# Fitting a nanobody to a CXXX repeat peptide modification system protein

A surface that mixes charged and hydrophobic groups sets a binder two tasks: to cover the nonpolar side chains, and to replace the hydrogen bonds that polar groups lose when water is displaced. The target here, a CXXX repeat peptide modification system protein from Bacillota (possibly just one domain of it), presents such a surface across helices, strands and loops. All structures and outcomes are computed, so every verdict on binding is a prediction from a modeled interface.

Target sequence: MNVKKIGKVNIGEKRAMEKIYNKRAALDELIFTICKESSPELYKKVSDDLNNAINEYNNWWKNISEKYNWIIGKDEYLILDFNTCDVIVEKLNSCENKI

Starting nanobody: QVQLVESGGGLVQAGGSLRLSCTASGRTSRIDIVAWFRQAPGKERDRVSAIVISPVTTWYHDSVKGRFTISRDNAKNTVYLQMNSLKPEDTAVYYCAAIGPRTTYEPLKFDYWGQGTQVTVSS

Predicted starting complex, target first:
């Protein structure tokens, strides 16, 4: 098994994703505490905010990949290491079955 | 802590369809990857399909490609496995598994597992 590093982002780019990641994480936890039947308007607002945060997350990856001209294969995905700012390519079809 | 609960299994005739659901609850602040595994009696557990939650990408084992479709409903925190054109060899316990928070690189490691749902395909 080999780690394939495709590049690196700068600290400002990493901090932007970190902020988006934390917002999405907070909304993911919040939505599970809301009873849709008894609080439908609150549920809808939190659900809309979550969808927006997911869009921000996707747009960050889109913008970053375009900026650095990263091209990945089908069934590959990118991981940002928040400590090193490294961007790593990994395959979903890996034979690694680590539990 | 994250809990995964599978549902939708059952008995179906060959050629039929089932839709499995994997619902995550608890501390689900993010799940990066969800996969379906299956284990037939006396066999090793095999990865059937996987989905990266965002940005979306999917993978299918060759034995199910074209017949199975993995998808996610973000609002319900639920991943689905639509299984069409089922064959007797698809008979197995199907497990949902997930990879938790990844703010540093680690090799693929499924941290959370459901208890499984039985799928039986009769000829």
């Amino acid at each position: 098994m080999n780690v394939k590093k495709i590049g690196k982002v700068n600290i400002g780019e990493k901090r932007a994703m970190e902020k988006i990641y934390n917002k999405r994480a907070a909304l993911d936890e919040l939505i599970f505490t809301i009873c849709k039947e008894s609080s439908p308007e609150l549920y809808k607002k939190v659900s809309d905010d979550l969808n927006n945060a997911i869009n921000e997350y996707n747009n960050w990856w889109k913008n970053i990949s375009e900026k650095y001209n990263w091209i990945i294969g089908k069934d590959e995905y990118l991981i940002l290491d928040f400590n090193t700012c490294d961007v790593i390519v990994e395959k979903l079809n890996s034979c690694e079955n680590k539990i | 802590q994250v809990q995964l609960v599978e549902s939708g299994g059952g008995l179906v005739q060959a050629g039929g369809s089932l839709r499995l659901s994997c619902t995550a609850s608890g501390r689900t602040s993010r799940i990066d990857i969800v996969a379906w595994f299956r284990q037939a009696p006396g066999k090793e557990r095999d990865r059937v399909s996987a989905i990266v939650i965002s940005p979306v990408t999917t993978w299918y084992h060759d034995s199910v490609k074209g017949r199975f479709t993995i998808s996610r409903d973000n609002a319900k925190n639920t991943v689905y496995l639509q299984m069409n054109s089922l064959k007797p060899e698809d008979t197995a316990v199907y497990y949902c598994a997930a990879i938790g928070p990844r703010t540093t690189y680690e090799p693929l490691k499924f941290d959370y597992w459901g208890q499984g749902t039985q799928v039986t395909v009769s000829s």

Residues are numbered sequentially along each chain, without an antibody numbering scheme. Each mutant is made from the baseline, the best design so far, and compared with it. The first baseline is the starting nanobody, which cannot be placed on the target with confidence.

## R102N

The swap R102N in the binder's CDR3 scores below the baseline and is dropped. It replaces a long, positively charged side chain with a short, neutral amide. Neither design docks reliably, so no specific contact accounts for the decline.

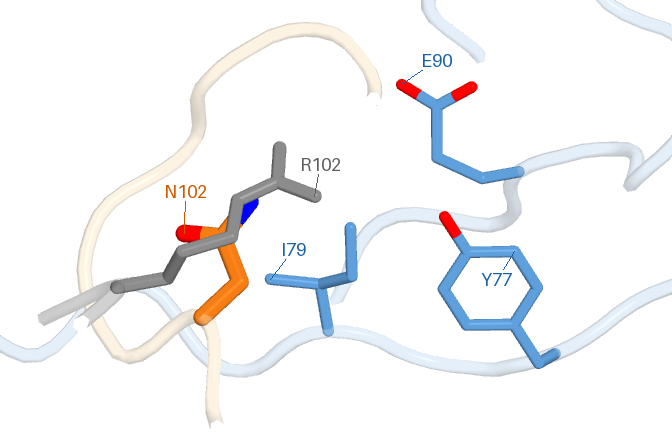
R102N near the target's Y77, I79 and E90, with the old side chain in gray, the new one in orange and target residues in blue. These views use one predicted model apiece and draw its polar contacts as dashes; the description keeps to bonds found in a majority of the models.

## S29D and P107A

Combining S29D in CDR1 with P107A in CDR3 gives a poorer predicted binder. One swap adds a negative charge, and the other frees a backbone that proline constrains. The pose remains uncertain, neither swap can be singled out, and both are discarded.

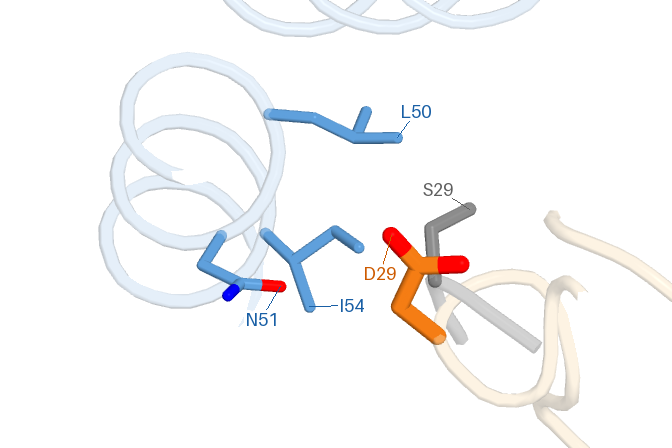
S29D with the target's L50, N51 and I54, the old binder laid onto the new pose.

## I53T

With I53T in CDR2, the score is essentially unchanged. The smaller, more polar threonine grazes the target's N58, whereas the isoleucine had no dependable placement. So light a contact brings no evident benefit, and the baseline keeps I53.

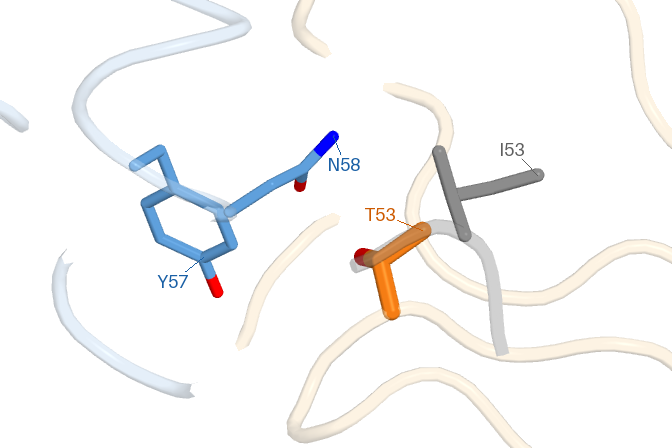
I53T with the target's Y57 and N58, the old binder laid onto the new pose.

## T58A

T58A, also in CDR2, scores level with the baseline and is not adopted. Alanine lacks threonine's hydroxyl and branching, but with both designs poorly placed, the tie says little about what this position needs.

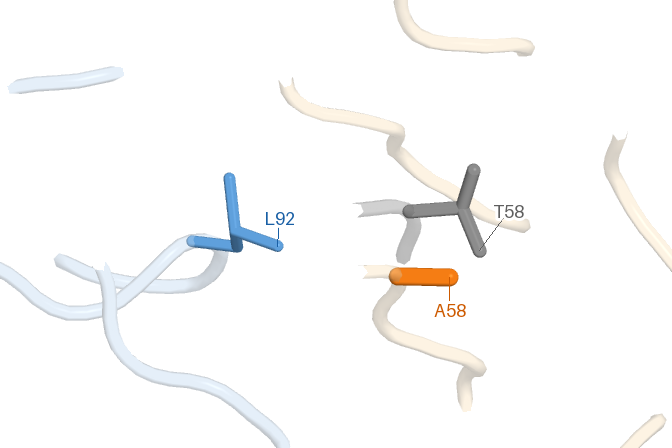
T58A beside the target's L92.

## I33G

The CDR1 mutant I33G is predicted to bind more weakly. Glycine removes a hydrophobic side chain and loosens the backbone. Either change could matter, though there is no trustworthy pose in which to check, and I33 stays.

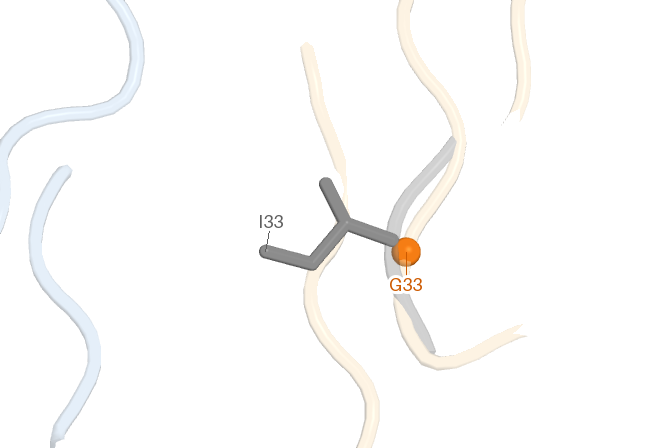
I33G, the old binder laid onto the new pose, with no target residue close enough to be drawn.

## R27M and W59N

R27M in CDR1 together with W59N in CDR2 is inferior by the score. The binder gives up a positive charge and a broad aromatic ring. Its placement is still unresolved, so the cost cannot be divided between the swaps, and neither is kept.

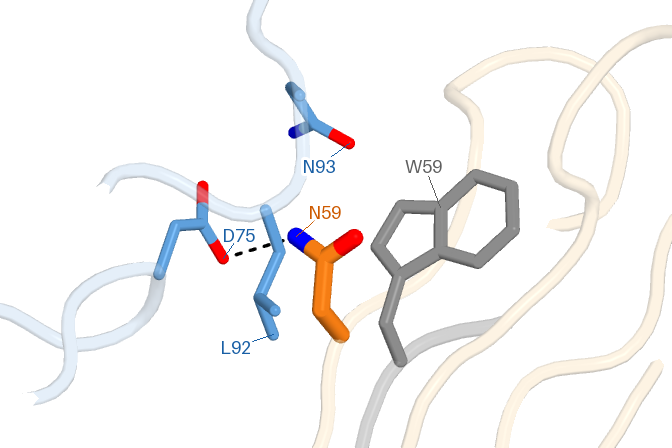
W59N with the target's D75, L92 and N93.

## T104Y

T104Y in CDR3 leaves predicted binding about where it was. Tyrosine offers much more surface than threonine while retaining a hydroxyl, yet no clear binding mode emerges. The baseline stands.

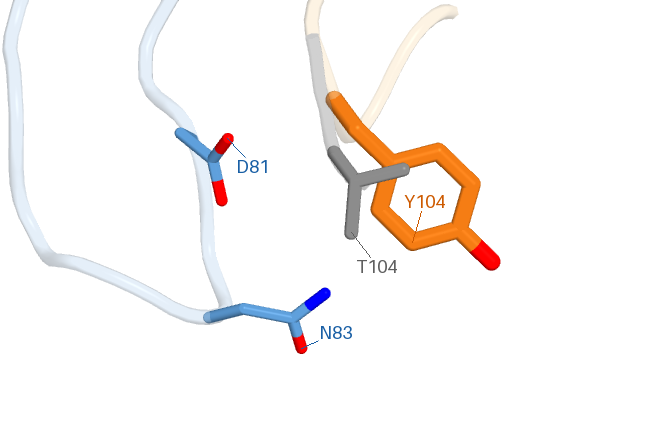
T104Y near the target's D81 and N83.

## R30S and T57S

The pair R30S in CDR1 and T57S in CDR2 scores about the same as the baseline. Both swaps shorten a side chain, and the first also removes a charge. Neither design has reliable contacts to compare, and the pair is set aside.

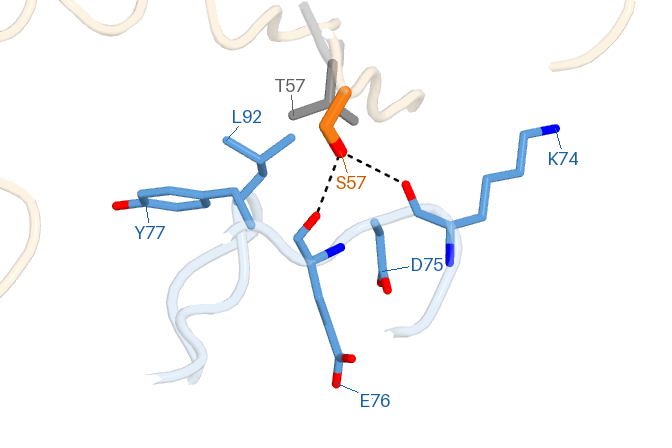
T57S with the target's K74, D75, E76, Y77 and L92.

## V52F

V52F in CDR2 scores below the baseline, so valine is retained. A phenyl ring needs considerably more room than valine does, but without a credible pose, crowding is only a guess.

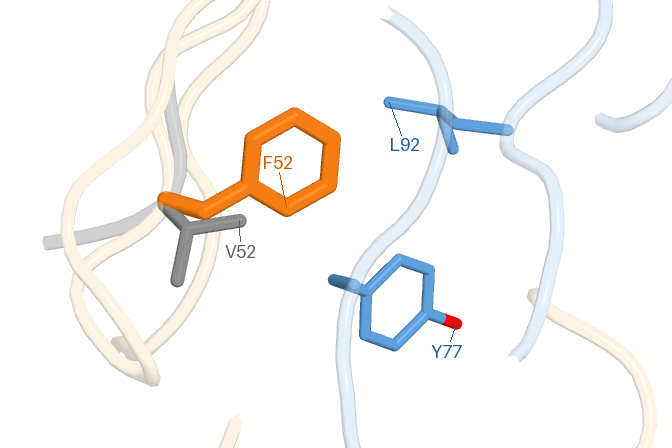
V52F with the target's Y77 and L92, the old binder laid onto the new pose.

## L108M

The CDR3 swap L108M is predicted to bind far more tightly and becomes the baseline. The nanobody now has a well-defined pose. M108 rests against the target's Y77, E90 and L92, and its backbone forms a hydrogen bond to E90.

Leucine and methionine are similar in size and both hydrophobic, but methionine is unbranched and more flexible. It may settle among these side chains in a way that leucine cannot. Either residue could supply the backbone bond, which suggests that the difference lies in fit.

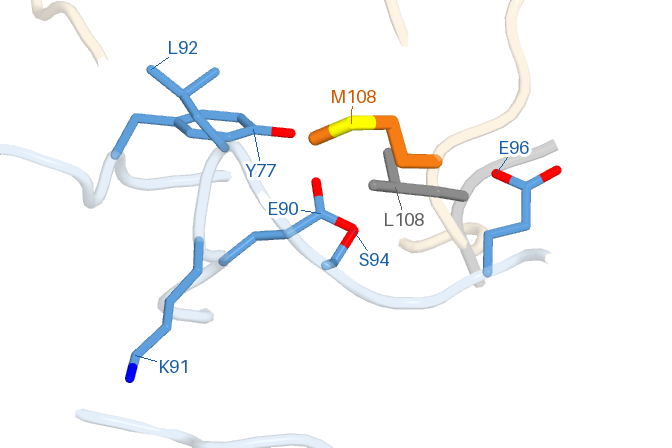
L108M among the target's Y77, E90, K91, L92, S94 and E96.

## P101L

P101L, again in CDR3, is superior by the score and is carried forward. Proline already contacts the target's Y21, and leucine keeps that contact while extending to R24. Elsewhere, the binder's S29 now meets the target's L50, and its M108 reaches the target's S94.

Both target partners of L101 are helical residues with nonpolar surface to offer: the tyrosine ring and the hydrocarbon stem of arginine. Leucine probably covers them better, although releasing proline's backbone constraint may also help the loop adjust.

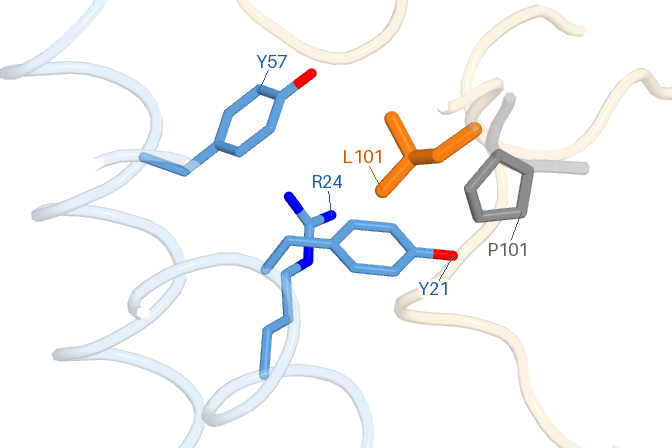
P101L with the target's Y21, R24 and Y57.

## T103V and T104E

Making the adjacent CDR3 swaps T103V and T104E gives a much poorer predicted binder, and both are rejected. In the baseline, T103 lies against the target's Y21 and F82 and shares a backbone-to-backbone hydrogen bond with F82, while T104 sits against the target's D81. The mutant no longer docks convincingly.

Glutamate would bring a negative charge next to D81, making repulsion a plausible cause. Valine keeps threonine's shape but loses its hydroxyl, which could unsettle the loop. The pair does not reveal which matters more.

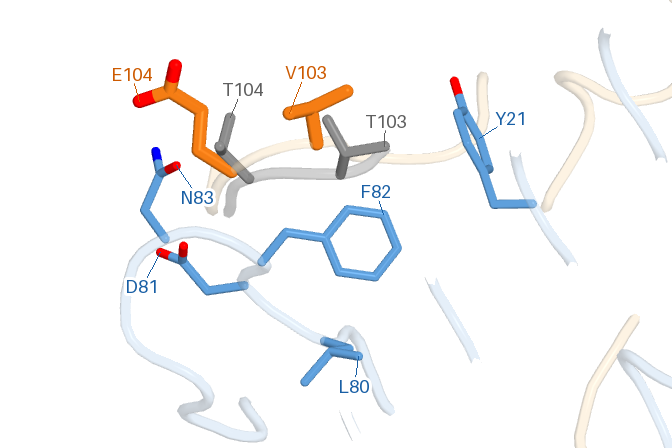
T103V and T104E with the target's Y21, L80, D81, F82 and N83.

## R30K and I33E

R30K with I33E, both in CDR1, scores far below the baseline and is discarded. Beforehand, R30 contacts the target's A25, and I33 leans on its Y77 and L92. Afterward the pose is unreliable.

Lysine preserves the positive charge, whereas glutamate puts a carboxylate against an aromatic ring and a leucine, where shedding water would be costly. I33E is therefore the likelier cause, consistent with the earlier decline for I33G, but R30K may contribute.

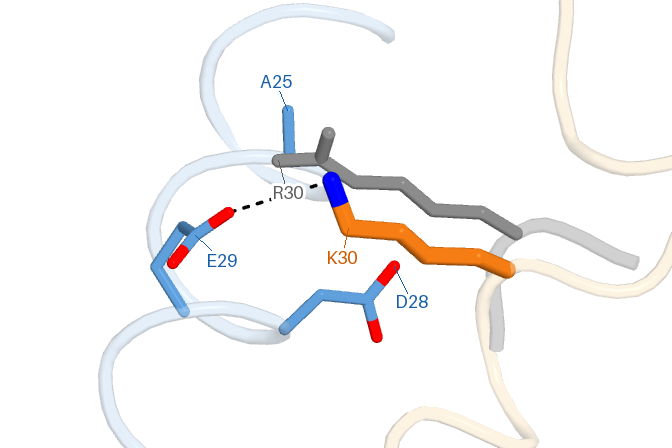
R30K with the target's A25, D28 and E29.

## T104S

T104S in CDR3 makes no appreciable difference to the score, and threonine stays. Its contact with the target's D81 gives way to glancing contacts between serine and the target's L80, D81 and N83. The methyl group of threonine appears to add little here.

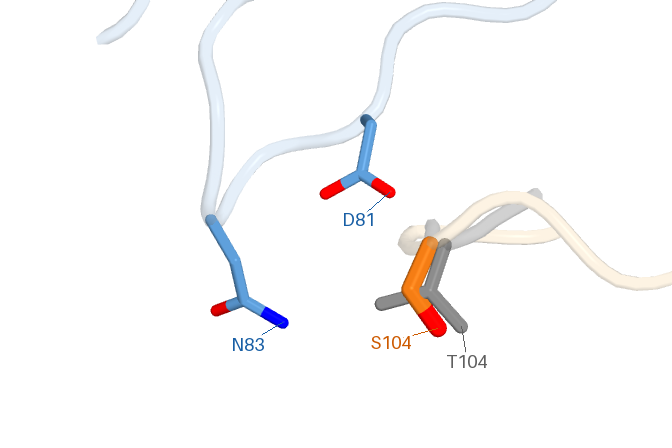
T104S beside the target's D81 and N83.

## T57S and G100L

T57S in CDR2 plus G100L in CDR3 scores above the baseline, and both swaps are kept. T57 only brushes the target's D75, E76 and L92, but S57 hydrogen-bonds to the backbone of the target's K74 and E76. Position 100 makes no lasting target contact as either glycine or leucine, and the binder's M108 loses its contact with the target's S94.

Without the methyl group, the hydroxyl may approach the target's backbone more easily. Leucine could also help indirectly by restricting CDR3. Neither swap is tested alone, and T57S brought no gain when paired with R30S in the starting nanobody, so the credit belongs to the pair.

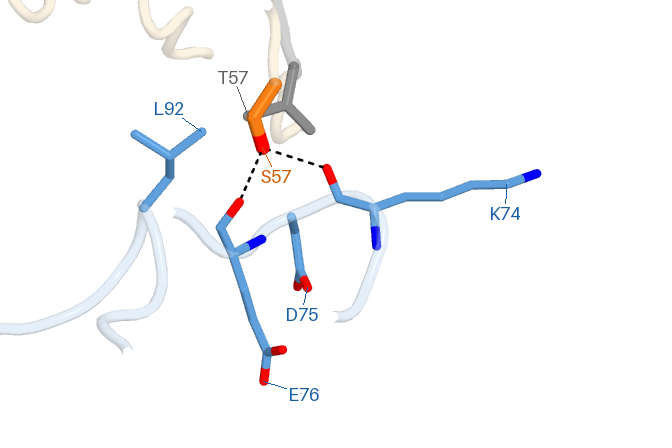
T57S with the target's K74, D75, E76 and L92.

## F110A

The CDR3 mutant F110A is predicted to bind more weakly and is not retained. F110 has no persistent target contact, and alanine merely skims the target's C95.

The larger changes occur elsewhere. The binder's R47 loses hydrogen bonds to the backbone of the target's L92 and S94, and the binder's A50 separates from L92. New contacts form, from the binder's F37, R45 and R47 to the target's C95, N97 and N93 respectively, but apparently do not compensate. The phenyl ring may support the binding surface from within the nanobody.

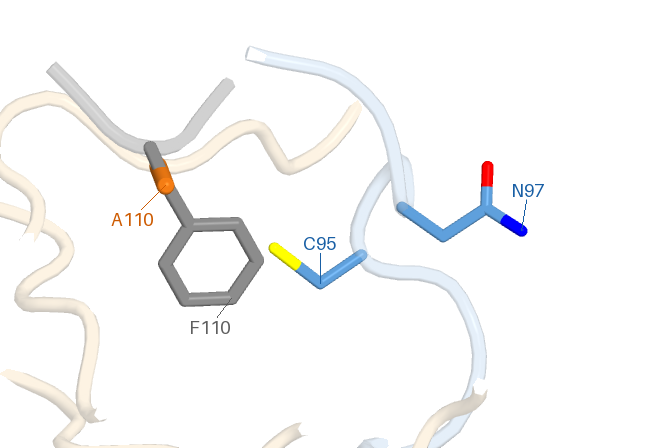
F110A with the target's C95 and N97.

## V52A

For V52A in CDR2, predicted binding is roughly unchanged, and the baseline is kept. Valine contacts the target's Y77 and L92, while alanine reaches only Y77. The binder's S57 loses its bond to the target's K74, and its M108 regains contact with the target's S94. These changes may offset one another. Given the decline with V52F, this position seems to tolerate shrinking better than enlargement.

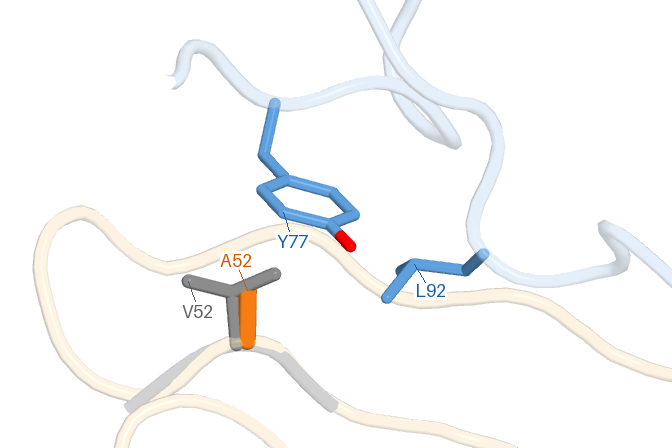
V52A with the target's Y77 and L92.

## The resulting design

The best design overall carries L108M, P101L, T57S and G100L. It scores far above the starting nanobody, and its interface is modeled with confidence.

Final nanobody: QVQLVESGGGLVQAGGSLRLSCTASGRTSRIDIVAWFRQAPGKERDRVSAIVISPVSTWYHDSVKGRFTISRDNAKNTVYLQMNSLKPEDTAVYYCAAILLRTTYEPMKFDYWGQGTQVTVSS

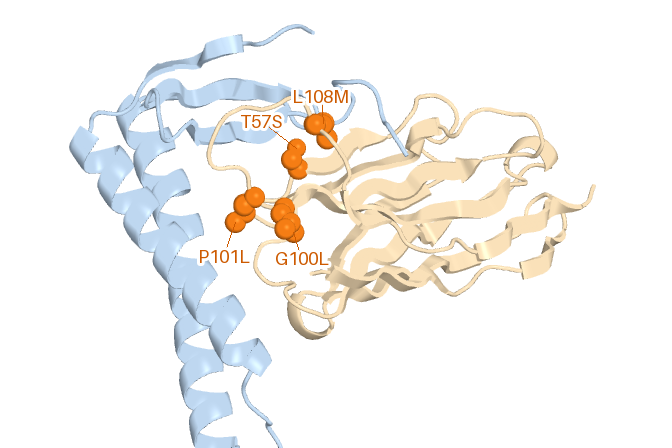
The whole final complex, with the target in pale blue, the binder in pale orange and side chains that differ from the start as orange spheres.

## What this target wants from a binder

The predictions favor hydrophobic side chains of suitable shape around the target's Y77 and L92. In the final model, the binder's I33 and V52 contact both, while its A50, W59 and M108 help cover L92. Flexible methionine at binder position 108 has the strongest support from a single swap. A second patch, the target's Y21, R24 and Y57, suits leucine at binder position 101.

Charge pairing complements this packing. The binder's R27 forms a salt bridge with the target's E29, R30 with D28 and E29, and R102 with E90, which may explain in hindsight the decline with R102N. Hydrogen bonds to the target's backbone come from the binder's R47, its small, polar S57 and the main chain of its T103. The binder's Y105, never varied, lays its ring against the target's V3, I79 and I88 and hydrogen-bonds to E90.

The predictions also favor keeping F110, despite its lack of steady contacts, and a small, neutral residue at binder position 104. They argue against glycine at binder position 33 and a bulky ring at 52. More tentatively, since the evidence comes from paired swaps, they argue against negative charge facing the target's Y77 and L92 or beside its D81.